# Mutations in a minibinder against Ribosome production factor 1

The target is Ribosome production factor 1 from Myxobolidae, possibly a single domain of it.

Target sequence: MTLVHLPNGPTAVFRMSGVKLPHEIHNHATRTSHNPELILTNFKTPIGKILATMLRGLFPKNENKFGRQVATWQNQKDFIFFRQYRYMFEGKEKAELQEIGPKFTLKLQKLIDGLYSTDNPKLIWSYKDKKDNFKRCEL

Starting binder sequence: GIEEDISVDKLVEFILEMKEAFKSNDGKYAIIFKLPESRMKEVAKEVRERIDKKFSKSIRFALGFEDKGRIFYALFKDDLKIILN

The two are predicted to dock like this:
């Protein structure tokens, strides 16, 4: 999955994995037309903050809390997990999260200063497969 | 990480679900899904048949493949001028 900020970039190139559709999720909820509340978690570095801004830009700014829907982008060890939930009230005092879907995982491969190009891209950042880098968090 | 071995039907449904999830309407973002060339024709056909043509101000979606360092797109040719340098 490649995400392009128009008209001038940046461009984020991701590897996408763990794709599940709503019908692949046990007891999934049905989406409504309400704009979800958006939560972005654990984007701490300059690169992580650029990605958080881009991922936030996929959603409208006017959240509607009455829809009881939340979308989450969670960064853990440079894997970005996308999830969506609906709140289900269970009696007077408890709410349960019921997953809507779809769900997937992103791993940043490249961040390009500009539009998407394969011919001499201006790289801000590039992933390198290093076995000894498992302790580093770059986002 | 998990490799993308997604069926045509699953990928089409995923693109449609992302359209419903990603409701930004300011025209500031585009999403490109990269596929093997052998799969693009079928996926592009199915997406075009199911997708609402009222996308002009929403997130732009494209399907593409890379061959010999070049990128080719098969969805919404008018968006190619906006996504590429």
């Amino acid at each position: 999955m490649t995400l392009v900020h128009l008209p001038n970039g940046p461009t984020a190139v991701f590897r996408m994995s763990g794709v599940k559709l709503p019908h692949e999720i046990h007891n999934h909820a049905t989406r409504t037309s309400h704009n979800p509340e958006l939560i972005l978690t654990n984007f701490k570095t300059p690169i992580g903050k650029i990605l958080a801004t881009m991922l936030r830009g996929l959603f409208p700014k006017n959240e509607n809390k009455f829809g009881r829907q939340v979308a989450t982008w969670q960064n853990q060890k440079d894997f970005i997990f996308f999830r969506q939930y609906r709140y289900m009230f269970e009696g007077k005092e408890k709410a349960e999260l019921q997953e809507i879907g779809p769900k997937f995982t992103l791993k940043l491969q490249k961040l390009i200063d500009g539009l998407y190009s394969t011919d001499n891209p201006k790289l801000i950042w590039s992933y390198k497969d290093k076995k000894d880098n498992f302790k580093r968090c770059e986002l | 990480g998990i490799e993308e071995d997604i069926s045509v039907d699953k990928l089409v449904e995923f693109i449609l679900e992302m359209k419903e999830a990603f409701k930004s309407n300011d025209g500031k973002y585009a999403i490109i899904f990269k596929l093997p060339e052998s799969r693009m024709k079928e996926v592009a056909k199915e997406v075009r048949e199911r997708i609402d043509k009222k996308f002009s101000k929403s997130i732009r979606f494209a399907l593409g493949f890379e061959d010999k360092g070049r990128i080719f797109y098969a969805l919404f040719k008018d968006d190619l001028k906006i996504i590429l340098n």

All structures and outcomes here are computed predictions, with no experimental confirmation.

## I2F, G27E and R60L

The first candidate combines I2F, G27E and R60L for a predicted gain, and becomes the working design. Binder Phe2 lies against target Met16 and Val19, whereas isoleucine only grazes Met16. Binder Glu27 adds a hydrogen bond to target His5, while Leu60 keeps little of the arginine's contact with target Leu6. Better hydrophobic coverage and the new bond may both help, but their effects cannot be separated.

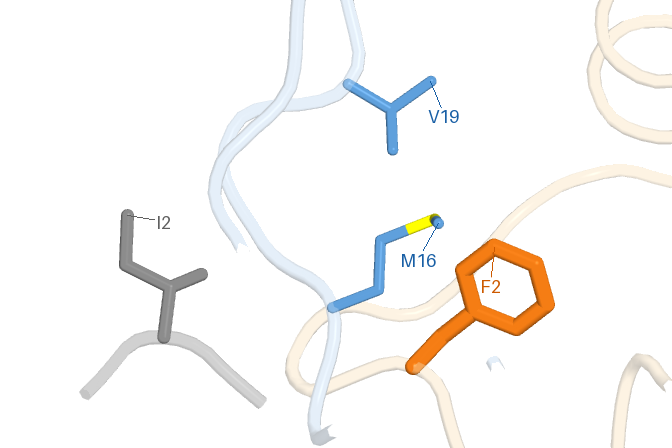
I2F beside target Met16 and Val19, with the old side chain gray, the new one orange and target residues blue. In every panel, a dashed line is a polar contact in that particular model; some don't hold up in repeat predictions, and the text doesn't count them.

## E17I and F22H

Together, E17I and F22H give a predicted loss. In the binder's first helix, Ile17 still meets target Pro22 and Pro102 but cannot form the glutamate's salt bridge to target Arg31. In the following loop, His22 hydrogen-bonds to the backbone of target Leu58 but gives up the phenylalanine's contacts with target Phe59, Trp73 and Phe82. Either sacrifice could be responsible.

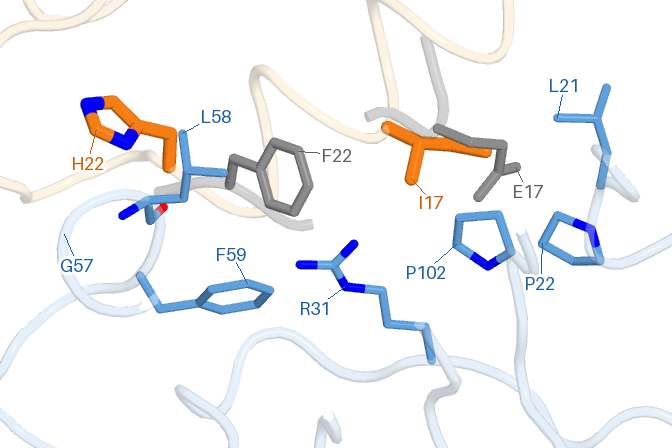
F22H and E17I with target Pro22, Arg31, Leu58, Phe59 and Pro102.

## F14D and I59M

A large predicted loss follows F14D and I59M. From the binder's helix, Phe14 covers target Met16, Val19, Leu21, Pro102 and Phe104. Aspartate retains only Leu21 and brings a negative charge near target Glu24. Binder Met59 touches target Leu58 just as isoleucine does, so lost packing and charge repulsion at position 14 are the likelier causes.

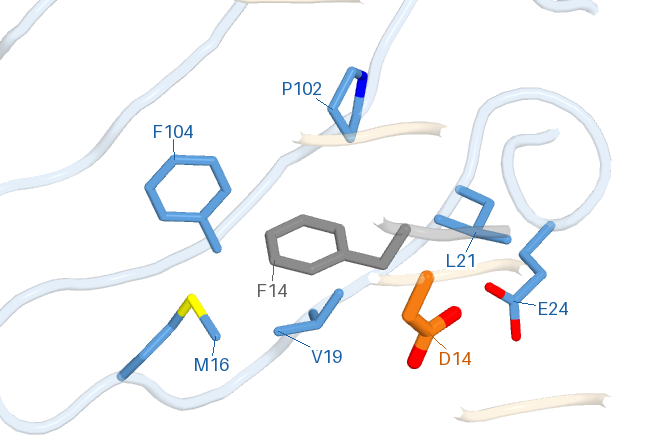
F14D among target Met16, Val19, Leu21, Glu24, Pro102 and Phe104.

## A21S and I82A

A21S with I82A leaves the prediction essentially unchanged, and neither is kept. Binder Ser21 hydrogen-bonds to target Arg31 and Gln84, which alanine only skims, while binder position 82 remains peripheral. The new bonds may do little more than repay the cost of removing polar groups from water.

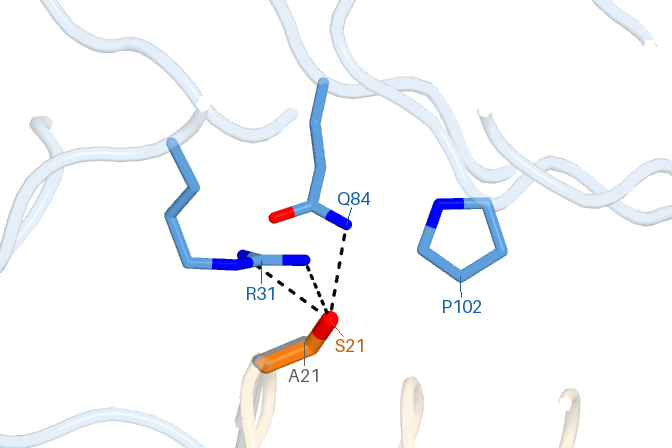
A21S near target Arg31, Gln84 and Pro102.

## E4Q, G69N and I83L

The candidate with E4Q, G69N and I83L is about level with the working design, which stays in place. Binder Gln4 and Asn69 lose hydrogen bonds to target Gly18 and Thr118, respectively, and Leu83 makes only glancing contact. New bonds from binder Glu3 to target Ser17 and binder Lys34 to target Tyr116 may compensate.

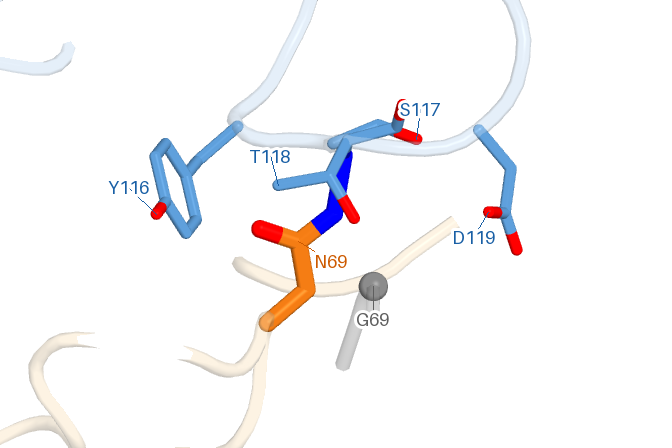
G69N alongside target Tyr116, Ser117, Thr118 and Asp119.

## D26L, I31P and I83L

D26L, I31P and I83L produce a large predicted loss. The binder shifts, and none of the new residues holds a lasting contact. Binder position 26 leaves target Lys61, and position 31 leaves target Met1 and Leu58. Proline lacks an amide hydrogen and restricts the backbone, so it probably distorts the binder's first strand, which pairs with the target's N-terminal strand.

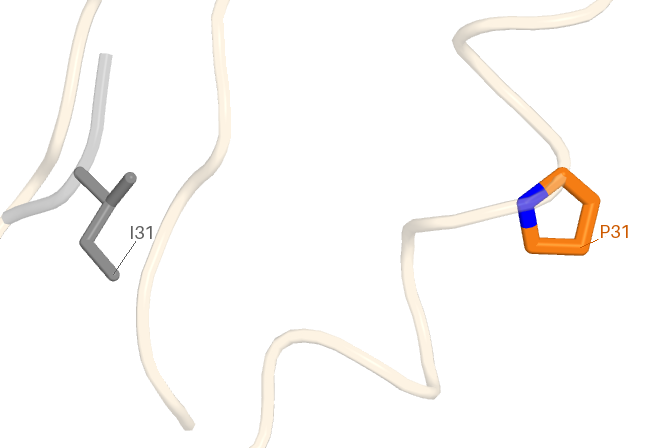
I31P, with the old binder overlaid on the new pose and no target residue near enough to draw.

## A21T and Y29A

A21T and Y29A yield a predicted gain, and both enter the working design. Binder Thr21 hydrogen-bonds to target Arg31 and rests against target Phe59 and Phe82; its hydroxyl and methyl groups seem to suit this mixed site better than alanine does. Binder Ala29 surrenders the tyrosine's packing with target Leu3, His5, Met54, Gly57 and Leu58. The contacts do not explain why that is tolerated.

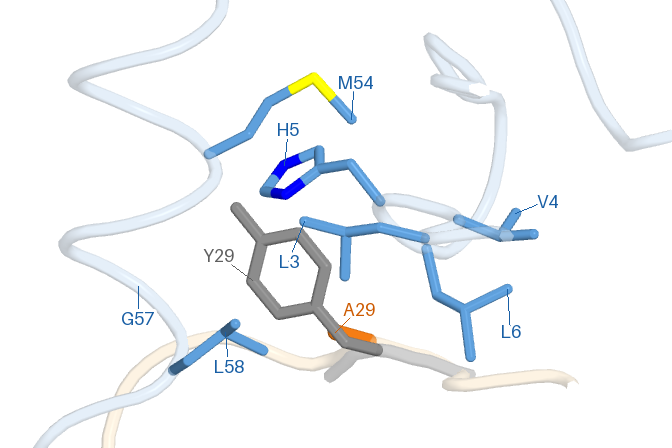
Y29A with target Leu3, His5, Met54, Gly57 and Leu58.

## D26K and K28P

Introducing D26K and K28P results in a predicted loss. Binder Lys26 exchanges the aspartate's hydrogen bond to target Lys61 for backbone bonds to target Gly57 and Phe59, while Pro28 preserves the backbone bond to target Leu6. Binder Lys23 and Ser24 lose their bonds to target Leu58, suggesting a less favorable arrangement of the loop.

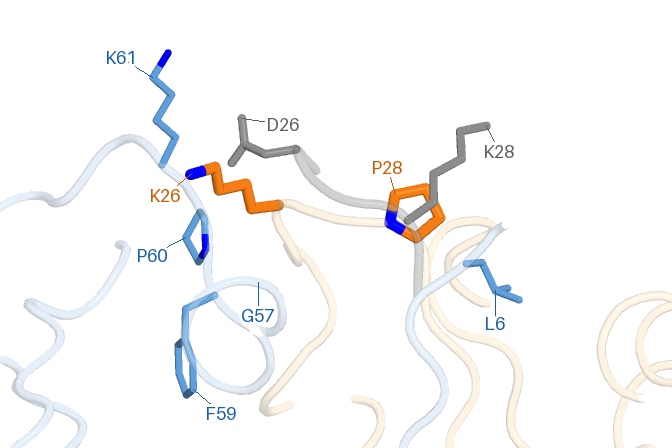
D26K and K28P near target Leu6, Gly57, Phe59, Pro60 and Lys61.

## E13R and F22W

E13R plus F22W makes no appreciable predicted difference and is not carried forward. Binder Trp22 maintains contact with target Leu58, Phe59 and Trp73 and also reaches Met1 and Phe104. Binder Arg13 stays against target Leu21 but lacks the glutamate's hydrogen bond to target His23. The hydrophobic site appears to accept a larger aromatic ring, although the mutations could offset each other.

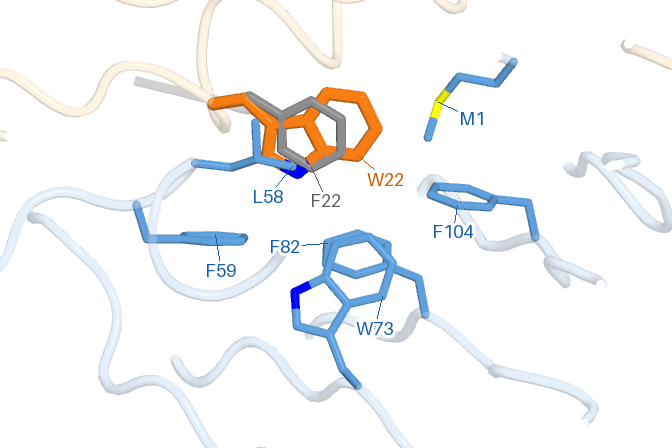
F22W among target Met1, Leu58, Phe59, Trp73, Phe82 and Phe104.

## M18Q, T21L and K23S

For M18Q, T21L and K23S, the prediction is a loss. Binder Leu21 still touches target Phe82 but loses the threonine's contacts with target Arg31 and Phe59. Binder Gln18 sets a polar side chain against target Phe104 in place of methionine, and Ser23 retains the backbone bond to target Leu58. The helix mutations are the more plausible causes.

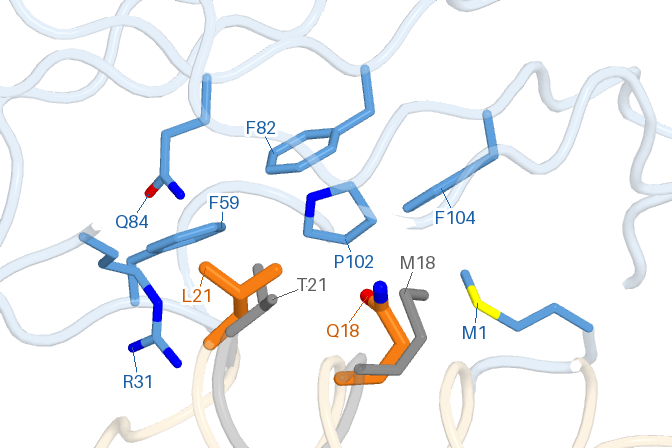
T21L and M18Q with target Arg31, Phe59, Phe82 and Phe104.

## M18I and F22Q

Pairing M18I with F22Q brings a large predicted loss. Unlike methionine, binder Ile18 does not reach target Phe104. Binder Gln22 bonds to the backbone of target Leu58 but leaves target Phe59 and Trp73. As with histidine, a hydrogen bond here seems a poor substitute for hydrophobic packing.

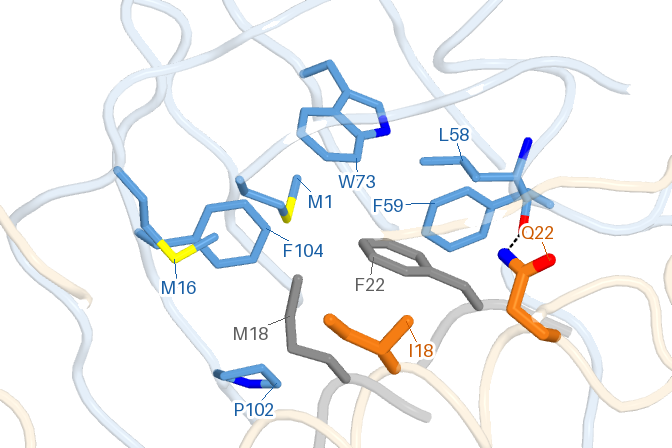
F22Q and M18I beside target Leu58, Phe59, Trp73 and Phe104.

## K23M and I32V

K23M and I32V register a predicted loss. Both binder positions keep their backbone bonds, to target Leu58 and Thr2 respectively, and Met23 adds contact with target Pro60. The cost may lie elsewhere, as binder Lys10, Phe14 and Ile31 lose packing against target Leu21, Pro102 and Leu58, in that order.

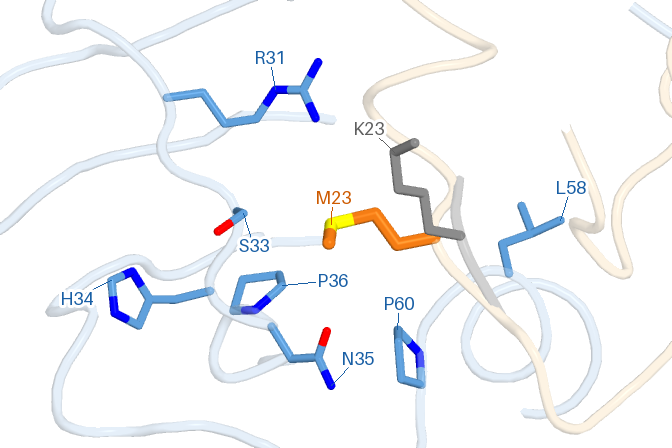
K23M near target Ser33, His34, Asn35, Pro36, Leu58 and Pro60.

## F22R and S24E

With F22R and S24E, the predicted loss is large. Binder Arg22 makes just a hydrogen bond to the backbone of target Leu58, abandoning the phenylalanine's hydrophobic contacts. Binder Glu24 loses the serine's bonds to target Gly57 and Leu58. A charged residue at position 22 is probably ill suited to this nonpolar surface, though Glu24 may contribute.

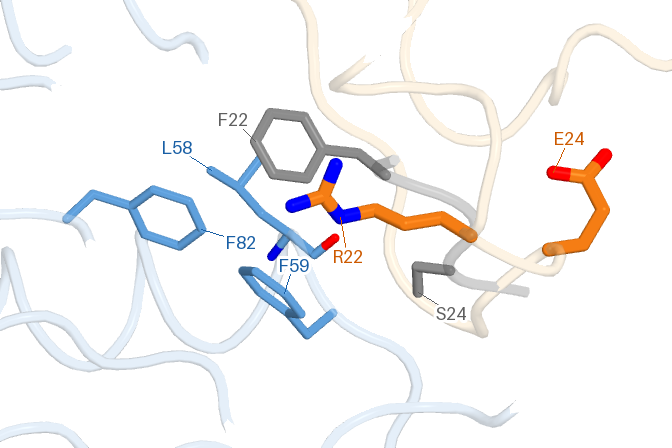
F22R and S24E with target Leu58, Phe59 and Phe82.

## S24D and A30L

A predicted gain comes from S24D and A30L, and the working design takes on both. Binder Leu30 keeps the alanine's backbone bond to target Val4 and adds packing against it, plausibly reinforcing the strand pairing. Binder Asp24 loses the serine's hydrogen bonds, but neighboring Asn25 now bonds to target Gly57. Binder Asp26 also releases target Lys61, so that contact appears dispensable.

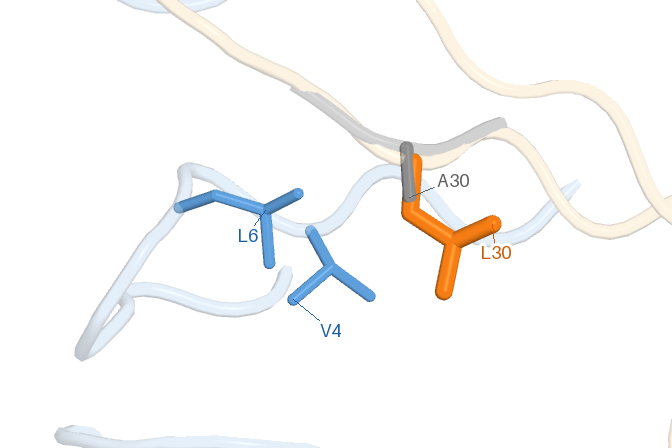
A30L beside target Val4 and Leu6.

## F2L and E66G

F2L and E66G lead to a large predicted loss. Binder Leu2 only brushes target Met16 and Val19, which phenylalanine covers, and adjacent Glu3 loses its salt bridge to target Arg15 and backbone bond to target Met16. The ring may anchor the binder's N-terminus. Binder position 66 is off the interface, but glycine there could destabilize the second strand.

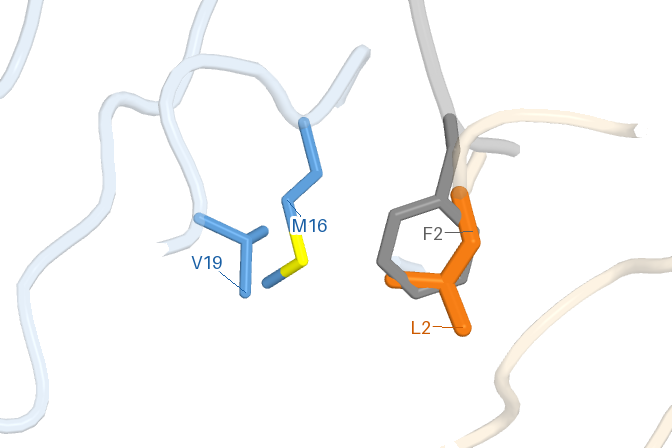
F2L next to target Met16 and Val19.

## D26K, K28P and P36T

The combination of D26K, K28P and P36T shows a predicted loss. Replacing an unengaged aspartate, binder Lys26 forms backbone bonds to target Gly57 and Phe59. Binder Pro28 stays bonded to target Leu6 but loses the lysine's packing there, and position 36 remains clear of the target. Binder Ile6 also leaves target Val19, so the added contacts may come at the expense of better ones.

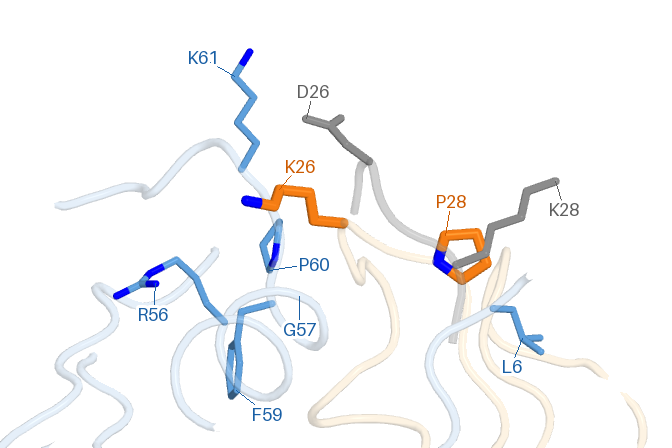
D26K and K28P with target Leu6, Arg56, Gly57, Phe59, Pro60 and Lys61.

## D26K and S58L

D26K with S58L gives a predicted loss. Binder Lys26 again engages the target around Gly57 and Phe59, while binder position 58 stays outside the interface. Binder Lys23, Asn25 and Ile31 lose contacts with target Pro60, Gly57 and Leu58, respectively, which again suggests a costly rearrangement of the loop.

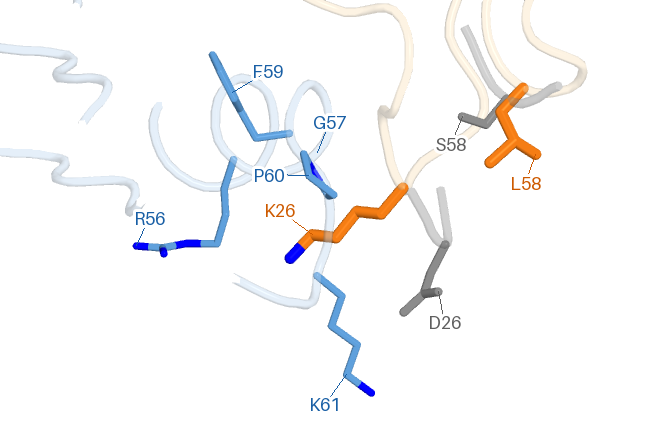
D26K and S58L, shown with target Arg56, Gly57, Phe59, Pro60 and Lys61.

## D26K, K57S and L84I

A large predicted loss accompanies D26K, K57S and L84I. Binder Lys26 makes the same backbone bonds, and Asn25 again loses its bond to target Gly57. Binder positions 57 and 84 have no persistent target contact before or after, so the interface does not account for the size of the loss.

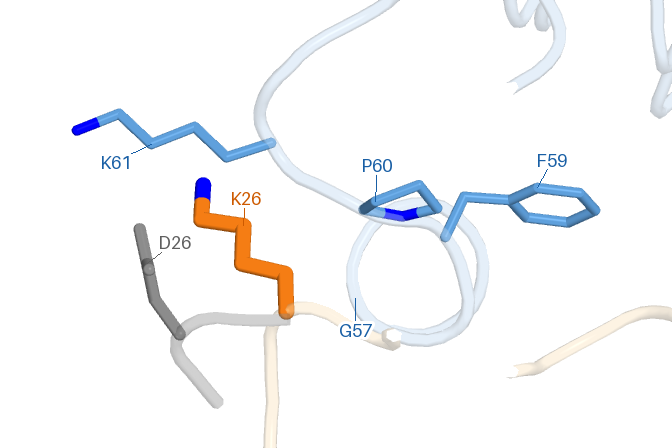
D26K near target Gly57, Phe59, Pro60 and Lys61.

## The final design

The best design carries I2F, A21T, S24D, G27E, Y29A, A30L and R60L. It shows a large predicted gain over the start, with a confidently modelled interface.

Final binder sequence: GFEEDISVDKLVEFILEMKETFKDNDEKALIIFKLPESRMKEVAKEVRERIDKKFSKSILFALGFEDKGRIFYALFKDDLKIILN

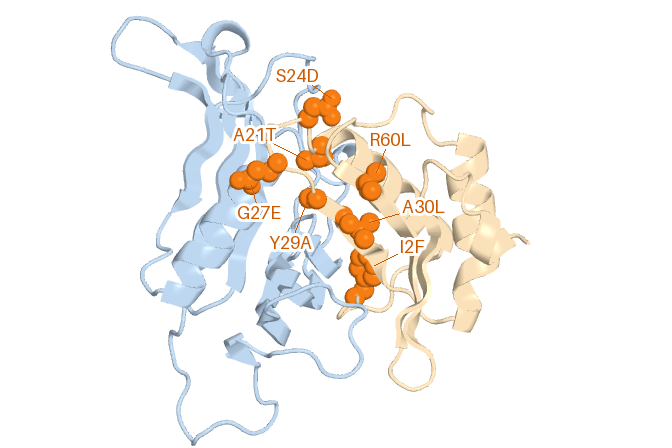
The final complex, with the target pale blue, the binder pale orange and side chains that differ from the start as orange spheres.

## What the predictions favor

Because every candidate combines mutations, preferences at single positions are inferences. The predictions favor aromatic binder residues on the target's hydrophobic patches: Phe2 on Met16 and Val19, Phe14 on the surface extending to Pro102 and Phe104, and phenylalanine or tryptophan at binder position 22 on Leu58, Phe59 and Trp73. In the binder's helix, methionine at 18 reaches target Phe104, and a small threonine at 21 fits beside target Phe82. Binder Glu3, Lys10 and Glu17 supply salt bridges to target Arg15, Glu24 and Arg31.

They also favor intact backbone pairing of binder residues 28, 30 and 32 with target Leu6, Val4 and Thr2, supported by the binder's hydrophobic Leu30 and Ile31. In the binder, they argue against a smaller residue at 2, negative charge at 14, polar or charged residues at 22, proline at 31 and lysine at 26, which accompanies a predicted loss in every combination tried despite the contacts it adds.